# Tuning a minibinder against a DUF3304 protein

The starting design is a 92-residue minibinder that lays its strands against a DUF3304 domain-containing protein from the Telluria group.

Target sequence: MIDRELTNCRRRLLLMVSMLPILSSCEGAAMTVTLDVVFFNYLDRFIYDAYIDGKAGAVSAPYRKTGGASFSGVRLKLGPKTVTWRLDGPEGMPRNGEKVVAKNWLALADLAPDAEFLGVHIYPDETVELIPSRHYPVETEKGKAMAAGSLLGQLPTDLPG

Starting binder: MTIEKKDDYLLVTLPELDEDSDETYTATLTDGDLTVTVTVTVKKLPEDDGDPVIAGEYTRIVKVGDKEISRSDNERFQAPISNPKAKFEVPQ

Backbone model:
Amino acid sequence: MIDRELTNCRRRLLLMVSMLPILSSCEGAAMTVTLDVVFFNYLDRFIYDAYIDGKAGAVSAPYRKTGGASFSGVRLKLGPKTVTWRLDGPEGMPRNGEKVVAKNWLALADLAPDAEFLGVHIYPDETVELIPSRHYPVETEKGKAMAAGSLLGQLPTDLPG
Amino acid sequence: MTIEKKDDYLLVTLPELDEDSDETYTATLTDGDLTVTVTVTVKKLPEDDGDPVIAGEYTRIVKVGDKEISRSDNERFQAPISNPKAKFEVPQ
């Protein structure tokens, strides 16, 4: 009873005609872009399960003035975006495991045709900034300033200069 | 694993991996006194959205001479298996 596989192959050919739901997929997935996404964590604690529209799943260390979680080839629909993350930290730290939803409205729209990256900047006030770019994303001045305030209050020692 | 400096990012190309790879790779790029070392630990590959991916954690260390000037630890990365390249910040 191996004919089931051959029948599926023939049905695959018949479905090639119905693969014209590309038009309906385009309507449902119209304006999809592929971007390399970089998450920036400006909090004074680890975050994990950082998502944009449920994609990526970033883990990012407390802000250290360098780098971010990097995700290549992320397919994103244009339009409204949801960004969420979970708080982490040392055992017993308050709010560990708590899911945070970005407080502000977010969207991807009007991308430059040469955009290759998306910076997802997660701020301590539970807001997010989405910054598409041709070049590798850089830290925002807002994020650096907010993180500097938190570092003064949260790090275990001040660093001699 | 290879590391290559582009104009505004570091391009890391992961080697061809087995599906059960749980390996650590290190690459170093030197430009004058500047040294960038990237260490990547690949974890088992979950299928996400039907596209197979390589996922893991990376550490990126930047030195001038013998002095470490910046570090990123425990950052997650992900790249499609079909194009196993990751892009990281260049030293500024």
């Amino acid at each position: 009873m191996i004919d089931r596989e051959l029948t599926n192959c023939r049905r695959r050919l018949l479905l090639m005609v119905s693969m014209l739901p590309i038009l309906s997929s385009c309507e449902g997935a119209a304006m999809t872009v592929t971007l390399d996404v970089v998450f920036f964590n400006y909090l004074d604690r680890f975050i994990y399960d950082a998502y944009i529209d449920g994609k990526a799943g970033a883990v990012s260390a407390p802000y250290r003035k360098t780098g971010g979680a990097s995700f290549s080839g992320v397919r994103l629909k244009l339009g409204p975006k949801t960004v969420t993350w979970r708080l982490d930290g040392p055992e017993g730290m308050p709010r560990n495991g708590e899911k945070v939803v970005a407080k502000n409205w977010l969207a991807l729209a009007d991308l430059a045709p040469d955009a290759e990256f998306l910076g997802v900047h997660i701020y301590p006030d539970e807001t997010v900034e989405l910054i598409p770019s041709r070049h590798y994303p850089v830290e925002t001045e807002k994020g650096k300033a907010m993180a500097a305030g938190s570092l003064l209050g949260q790090l275990p020692t001040d660093l001699p200069g | 694993m290879t590391i290559e400096k582009k104009d505004d990012y570091l391009l890391v190309t992961l080697p061809e991996l087995d599906e059960d790879s749980d390996e650590t790779y290190t690459a170093t790029l030197t430009d004058g006194d500047l040294t960038v070392t990237v260490t990547v630990t690949v974890k088992k590959l979950p299928e996400d959205d039907g596209d197979p991916v390589i996922a893991g954690e990376y550490t990126r260390i930047v030195k001038v001479g013998d002095k470490e000037i910046s570090r990123s630890d425990n950052e997650r990365f992900q790249a499609p298996i079909s194009n196993p390249k990751a892009k990281f910040e260049v030293p500024q």

Binder residues R76 and Q78 make backbone hydrogen bonds along the target's S70–S72 stretch, and both rest against its F71. Binder K87 forms a salt bridge with target D36 and joins binder Y9 against the target's F117 and Y136. Binder E75 reaches the target loop at S60 and A61.

All structures and binding effects here are computed, not measured. Each round is compared with the reference, the best design so far.

## Round 1: Y9I+E89A

Does binding survive Y9I+E89A intact?

Prediction: No, it weakens.

In the reference, binder Y9 lies against target F117 and Y136, while binder E89 touches Y136 and hydrogen-bonds to the target's G67 backbone. The variant cannot be placed reliably, but losing both a ring and a carboxylate may undermine this patch.

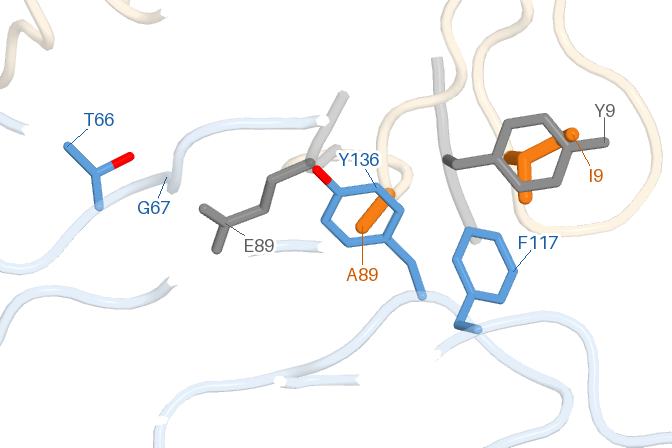
Y9I and E89A overlaid on the reference pose near target G67, F117 and Y136, with old side chains gray, new ones orange and target residues blue. Dashes in these pictures mark polar contacts in a single prediction; the discussion ignores those that don't recur across predictions.

## Round 2: Y9K+P80D+E89K

Is Y9K+P80D+E89K bad news for binding?

Prediction: Yes, it's bad news.

Two lysines replace the binder's Y9 and E89 beside target Y136, and aspartate replaces a proline resting on target S72. The new pose is uncertain. Flexible, positive side chains may be poor substitutes here.

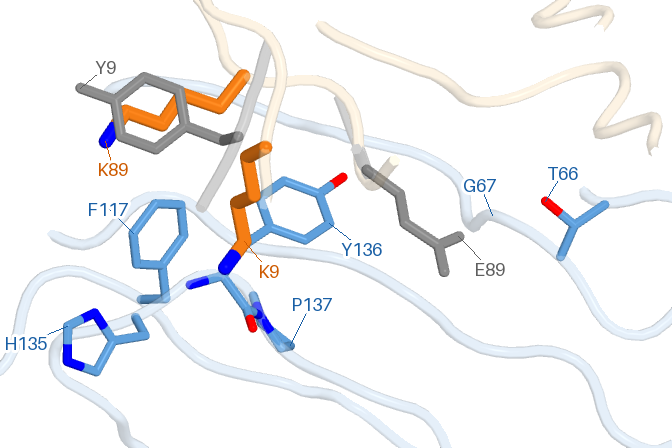
Y9K and E89K overlaid on the reference pose near target G67, F117 and Y136.

## Round 3: S72I+E75A+F88I

With S72I+E75A+F88I, is binding tightened or loosened?

Prediction: Loosened, by the look of it.

Binder S72 and F88 only graze the target, whereas E75 hydrogen-bonds to target S60 and the A61 backbone. Alanine's side chain can do neither, making E75A a plausible culprit, though no dependable pose confirms it.

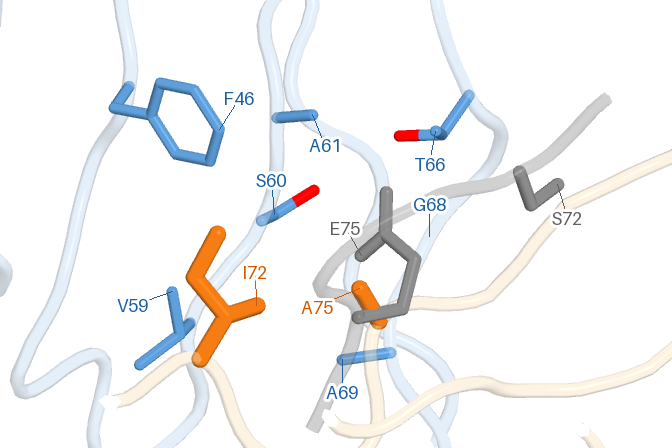
E75A and S72I with target S60, A61, T66 and G68.

## Round 4: Q78M+F88L

Is Q78M+F88L neutral as far as binding goes?

Prediction: No, it's detrimental.

Binder Q78 contacts target F71 and pairs with the target backbone, both of which methionine could in principle do. Binder F88 is marginal to the interface. With the variant's placement unresolved, the contacts don't explain the loss.

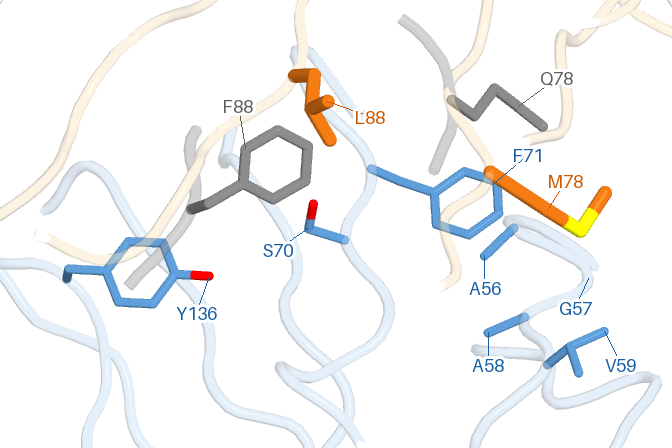
Q78M and F88L with target S70, F71 and Y136.

## Round 5: F88N+E89R

Does the F88N+E89R variant bind less well than the reference?

Prediction: Yes, less well.

Arginine cannot accept the hydrogen bond that binder E89 takes from the target's G67 backbone, and asparagine strips a hydrophobic ring from the same binder strand. Either could matter, but the new contacts are unknown.

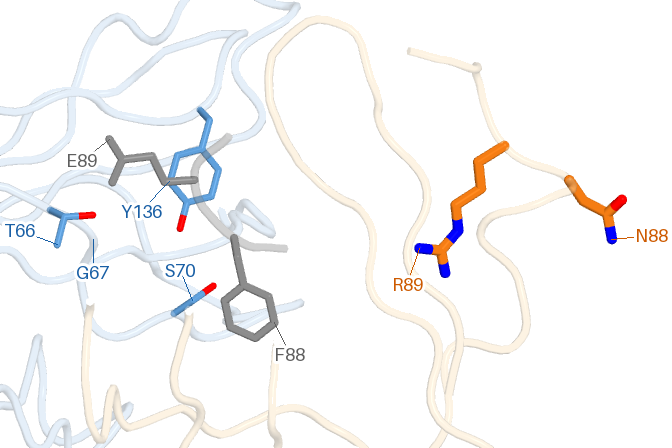
F88N and E89R overlaid on the reference pose near target G67, S70 and Y136.

## Round 6: D8N+E75Y

Does binding come through D8N+E75Y intact?

Prediction: No, it weakens.

Binder D8 hydrogen-bonds to target H135 and the Y136 backbone, and asparagine removes its charge. Tyrosine replaces binder E75 with a ring that may fit poorly beside target S60 and A61. No trustworthy pose emerges.

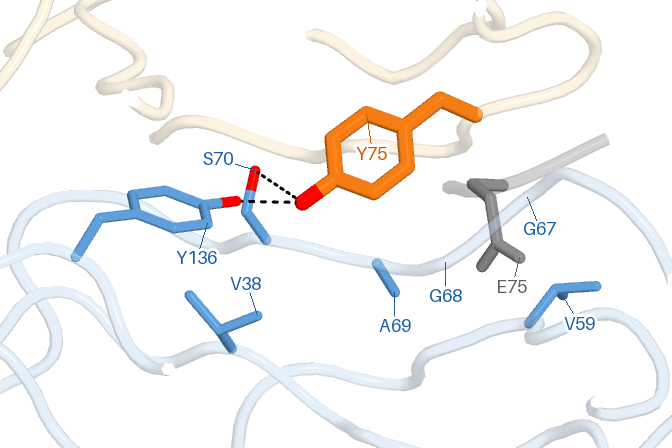
E75Y with target V59, G68, A69 and S70.

## Round 7: D51E+E75V+F88I

Does D51E+E75V+F88I spell bad news for binding?

Prediction: Yes, it does.

D51E keeps the charge that pairs with target R75, and F88I alters only a glancing contact. Valine cannot make binder E75's side-chain hydrogen bonds, so suspicion again falls there, although the variant's pose is unsettled.

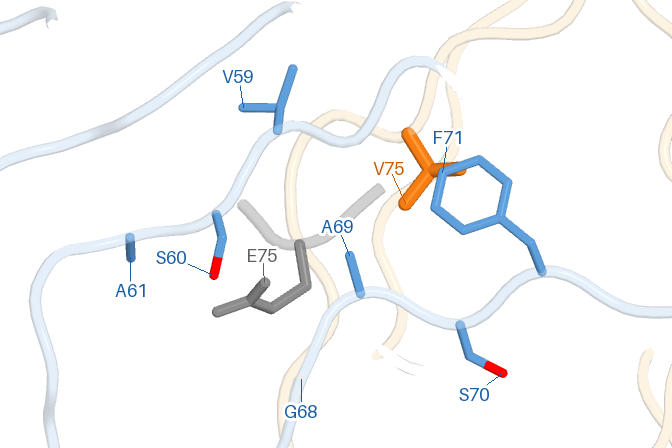
E75V overlaid on the reference pose near target S60, A61 and G68.

## Round 8: D48I+D51E+R76A

Does D48I+D51E+R76A tighten or loosen binding?

Prediction: It appears to tighten it.

Binder A76 keeps the backbone bond to target S70 and the contact with F71, while giving up arginine's links to G57 and V59. Binder E51 retains the salt bridge to target R75, which gains a hydrogen bond to the binder's D49 backbone. Binder position 48 makes no lasting contact either way.

A small residue may suit position 76, but no change is isolated. All three carry forward into the new reference.

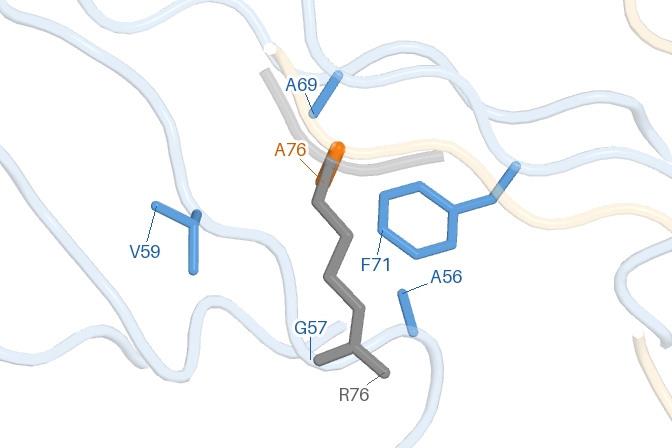
R76A with target G57, V59 and F71.

## Round 9: D49E+F77Y+P80H

Is D49E+F77Y+P80H a neutral change for binding?

Prediction: No, it's strongly detrimental.

In the reference, binder D49 forms salt bridges with target K55 and R75, binder F77 brushes target S70, and binder P80 rests on target S72. Each replacement is larger and might disturb the fit, but without a reliable pose the cause stays open.

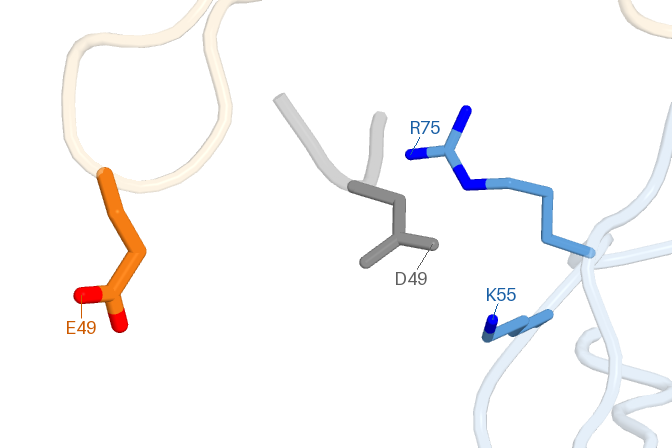
D49E overlaid on the reference pose near target K55 and R75.

## Round 10: L10V+A76S

Does the L10V+A76S variant bind less well than the reference?

Prediction: No, it binds far better.

Binder S76 keeps alanine's contacts with target S70 and F71, touches A58 and restores backbone pairing with V59. Its hydroxyl adds another hydrogen bond to that valine's backbone. Elsewhere, binder D8 settles against target Y136.

A small side chain that can bond to exposed backbone plausibly explains the gain, though L10V, with no steady target contact, could help indirectly. Both changes join the reference.

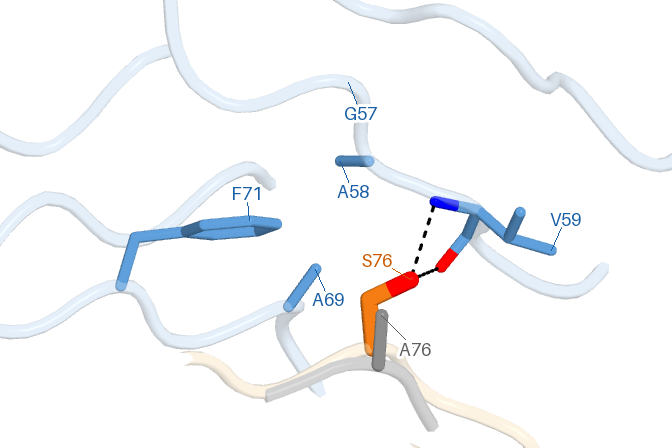
A76S with target A58, V59 and F71.

## Round 11: I48D+S72I

Does binding survive I48D+S72I intact?

Prediction: Yes, and it improves.

Binder position 72 trades a hydrogen bond to the target's G67 backbone for packing against T66 and G67. The restored binder D48 has no stable target contact. Binder E75 gains a salt bridge to target R64, while binder D49 loses one to target K55.

Isoleucine may cover this loop better, which would suggest that its companions caused the loss in round 3. Both changes are kept.

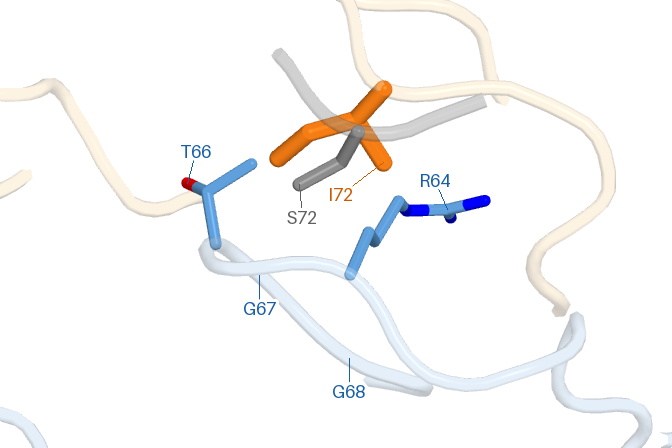
S72I with target R64, T66 and G67.

## Round 12: D8F+K85Y

Is D8F+K85Y bad news for binding?

Prediction: Yes, very bad news.

Binder D8 now only skims target H135 and Y136, and F8 skims just the latter. Binder Y85 keeps lysine's backbone hydrogen bond to target S72. These small differences don't account for so large a drop.

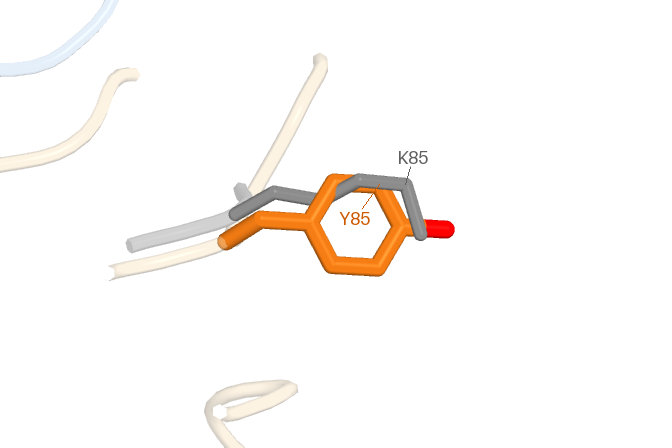
K85Y, with no target residue near enough to draw.

## Round 13: I72D+K85N

With I72D+K85N, is binding tightened or loosened?

Prediction: Greatly loosened, it seems.

Aspartate puts a charge where binder I72 lies against target T66 and G67, and shielding that charge from water could be costly. Binder K85 bonds to the target through its backbone, yet K85N may contribute too. The variant has no convincing placement.

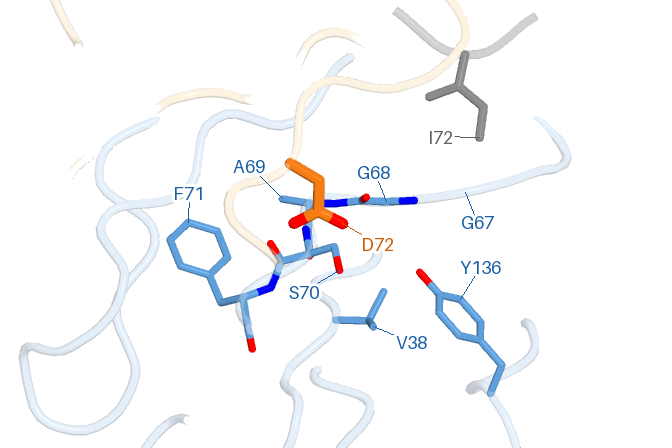
I72D overlaid on the reference pose near target G67, G68 and A69.

## Round 14: S76R+E89P

Is S76R+E89P neutral as far as binding goes?

Prediction: No, it's highly detrimental.

Binder R76 still touches target V59 and pairs with S70, but loses serine's hydrogen bonds to V59 and its contact with F71. Binder P89 stays against target Y136 without the bond to G67. The binder's I72 and D73 also let go of the target's R64–G67 loop. Arginine's bulk and proline's poor fit in strands could both be responsible.

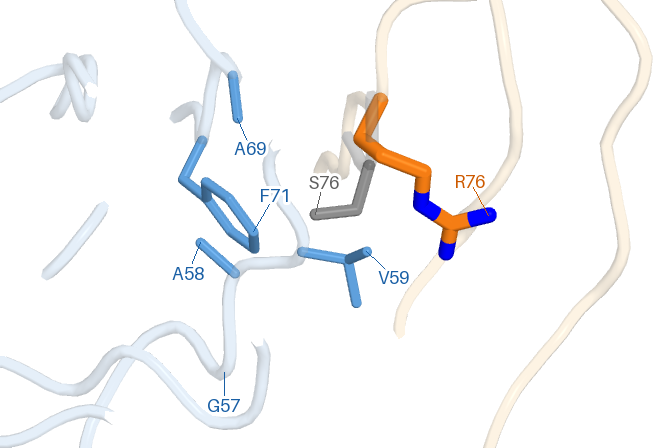
S76R with target A58, V59 and F71.

## Round 15: E75A+E89P

Does the E75A+E89P variant bind less well than the reference?

Prediction: Yes, less well.

Binder A75 merely brushes target G68, giving up hydrogen bonds to S60, A61 and A69 and the salt bridge to R64. Binder P89 again lacks the bond to target G67. Binder N74 leaves target F46 and binder S76 loses backbone pairing with target V59. A new bond from binder Q78 to the target's A56 backbone apparently cannot compensate.

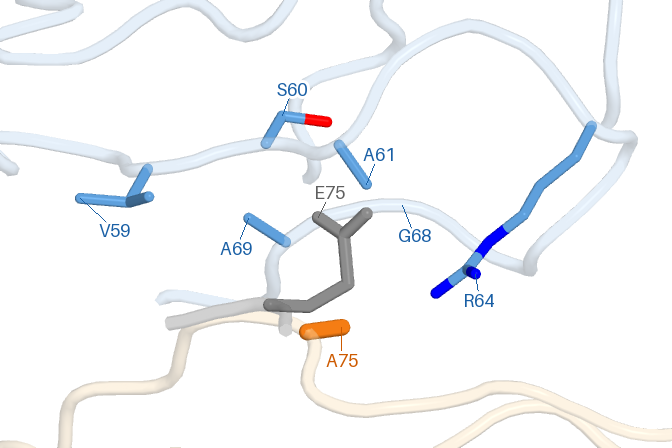
E75A with target S60, A61, R64 and A69.

## The best design: L10V+D51E+S72I+R76S

The reference from round 11 finishes on top. It has a confidently modelled interface and is predicted to bind far better than the start.

Final binder: MTIEKKDDYVLVTLPELDEDSDETYTATLTDGDLTVTVTVTVKKLPEDDGEPVIAGEYTRIVKVGDKEISRIDNESFQAPISNPKAKFEVPQ

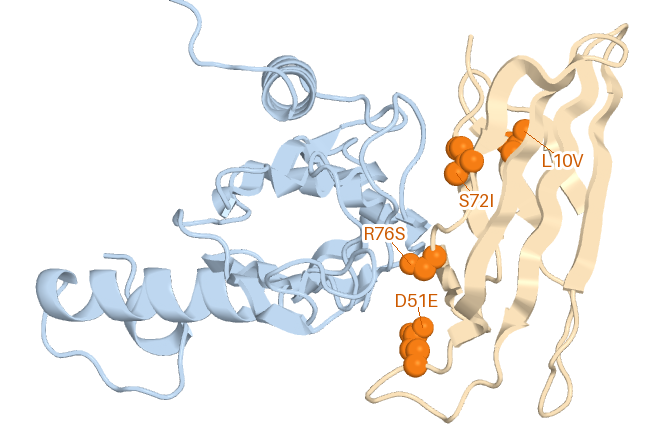
The final complex, with the target pale blue, the binder pale orange and side chains that differ from the start as orange spheres.

## What this target wants

The predictions favor a binder that pairs backbone to backbone with target V59, S70 and S72, through binder positions 76 and 78. Because every round combines changes, the preferences at single positions remain inferences.

On the binder, the favored pattern is a small residue at 76, ideally serine, and a hydrophobic one such as isoleucine at 72 against target T66 and G67. Glutamate suits 75, where it meets target S60, A61 and R64, and also 89, where it bonds to target G67. Binder Q78 covers target F71, while binder Y9 and K87 cover target F117. That lysine also pairs with target D36, though it is never varied.

The predictions argue against removing either glutamate, or placing arginine at binder position 76, aspartate at 72 or proline at 89. Variants replacing binder D8, Y9, P80, K85 or F88 also fare worse, so even a residue with little side-chain contact should not be assumed free to change.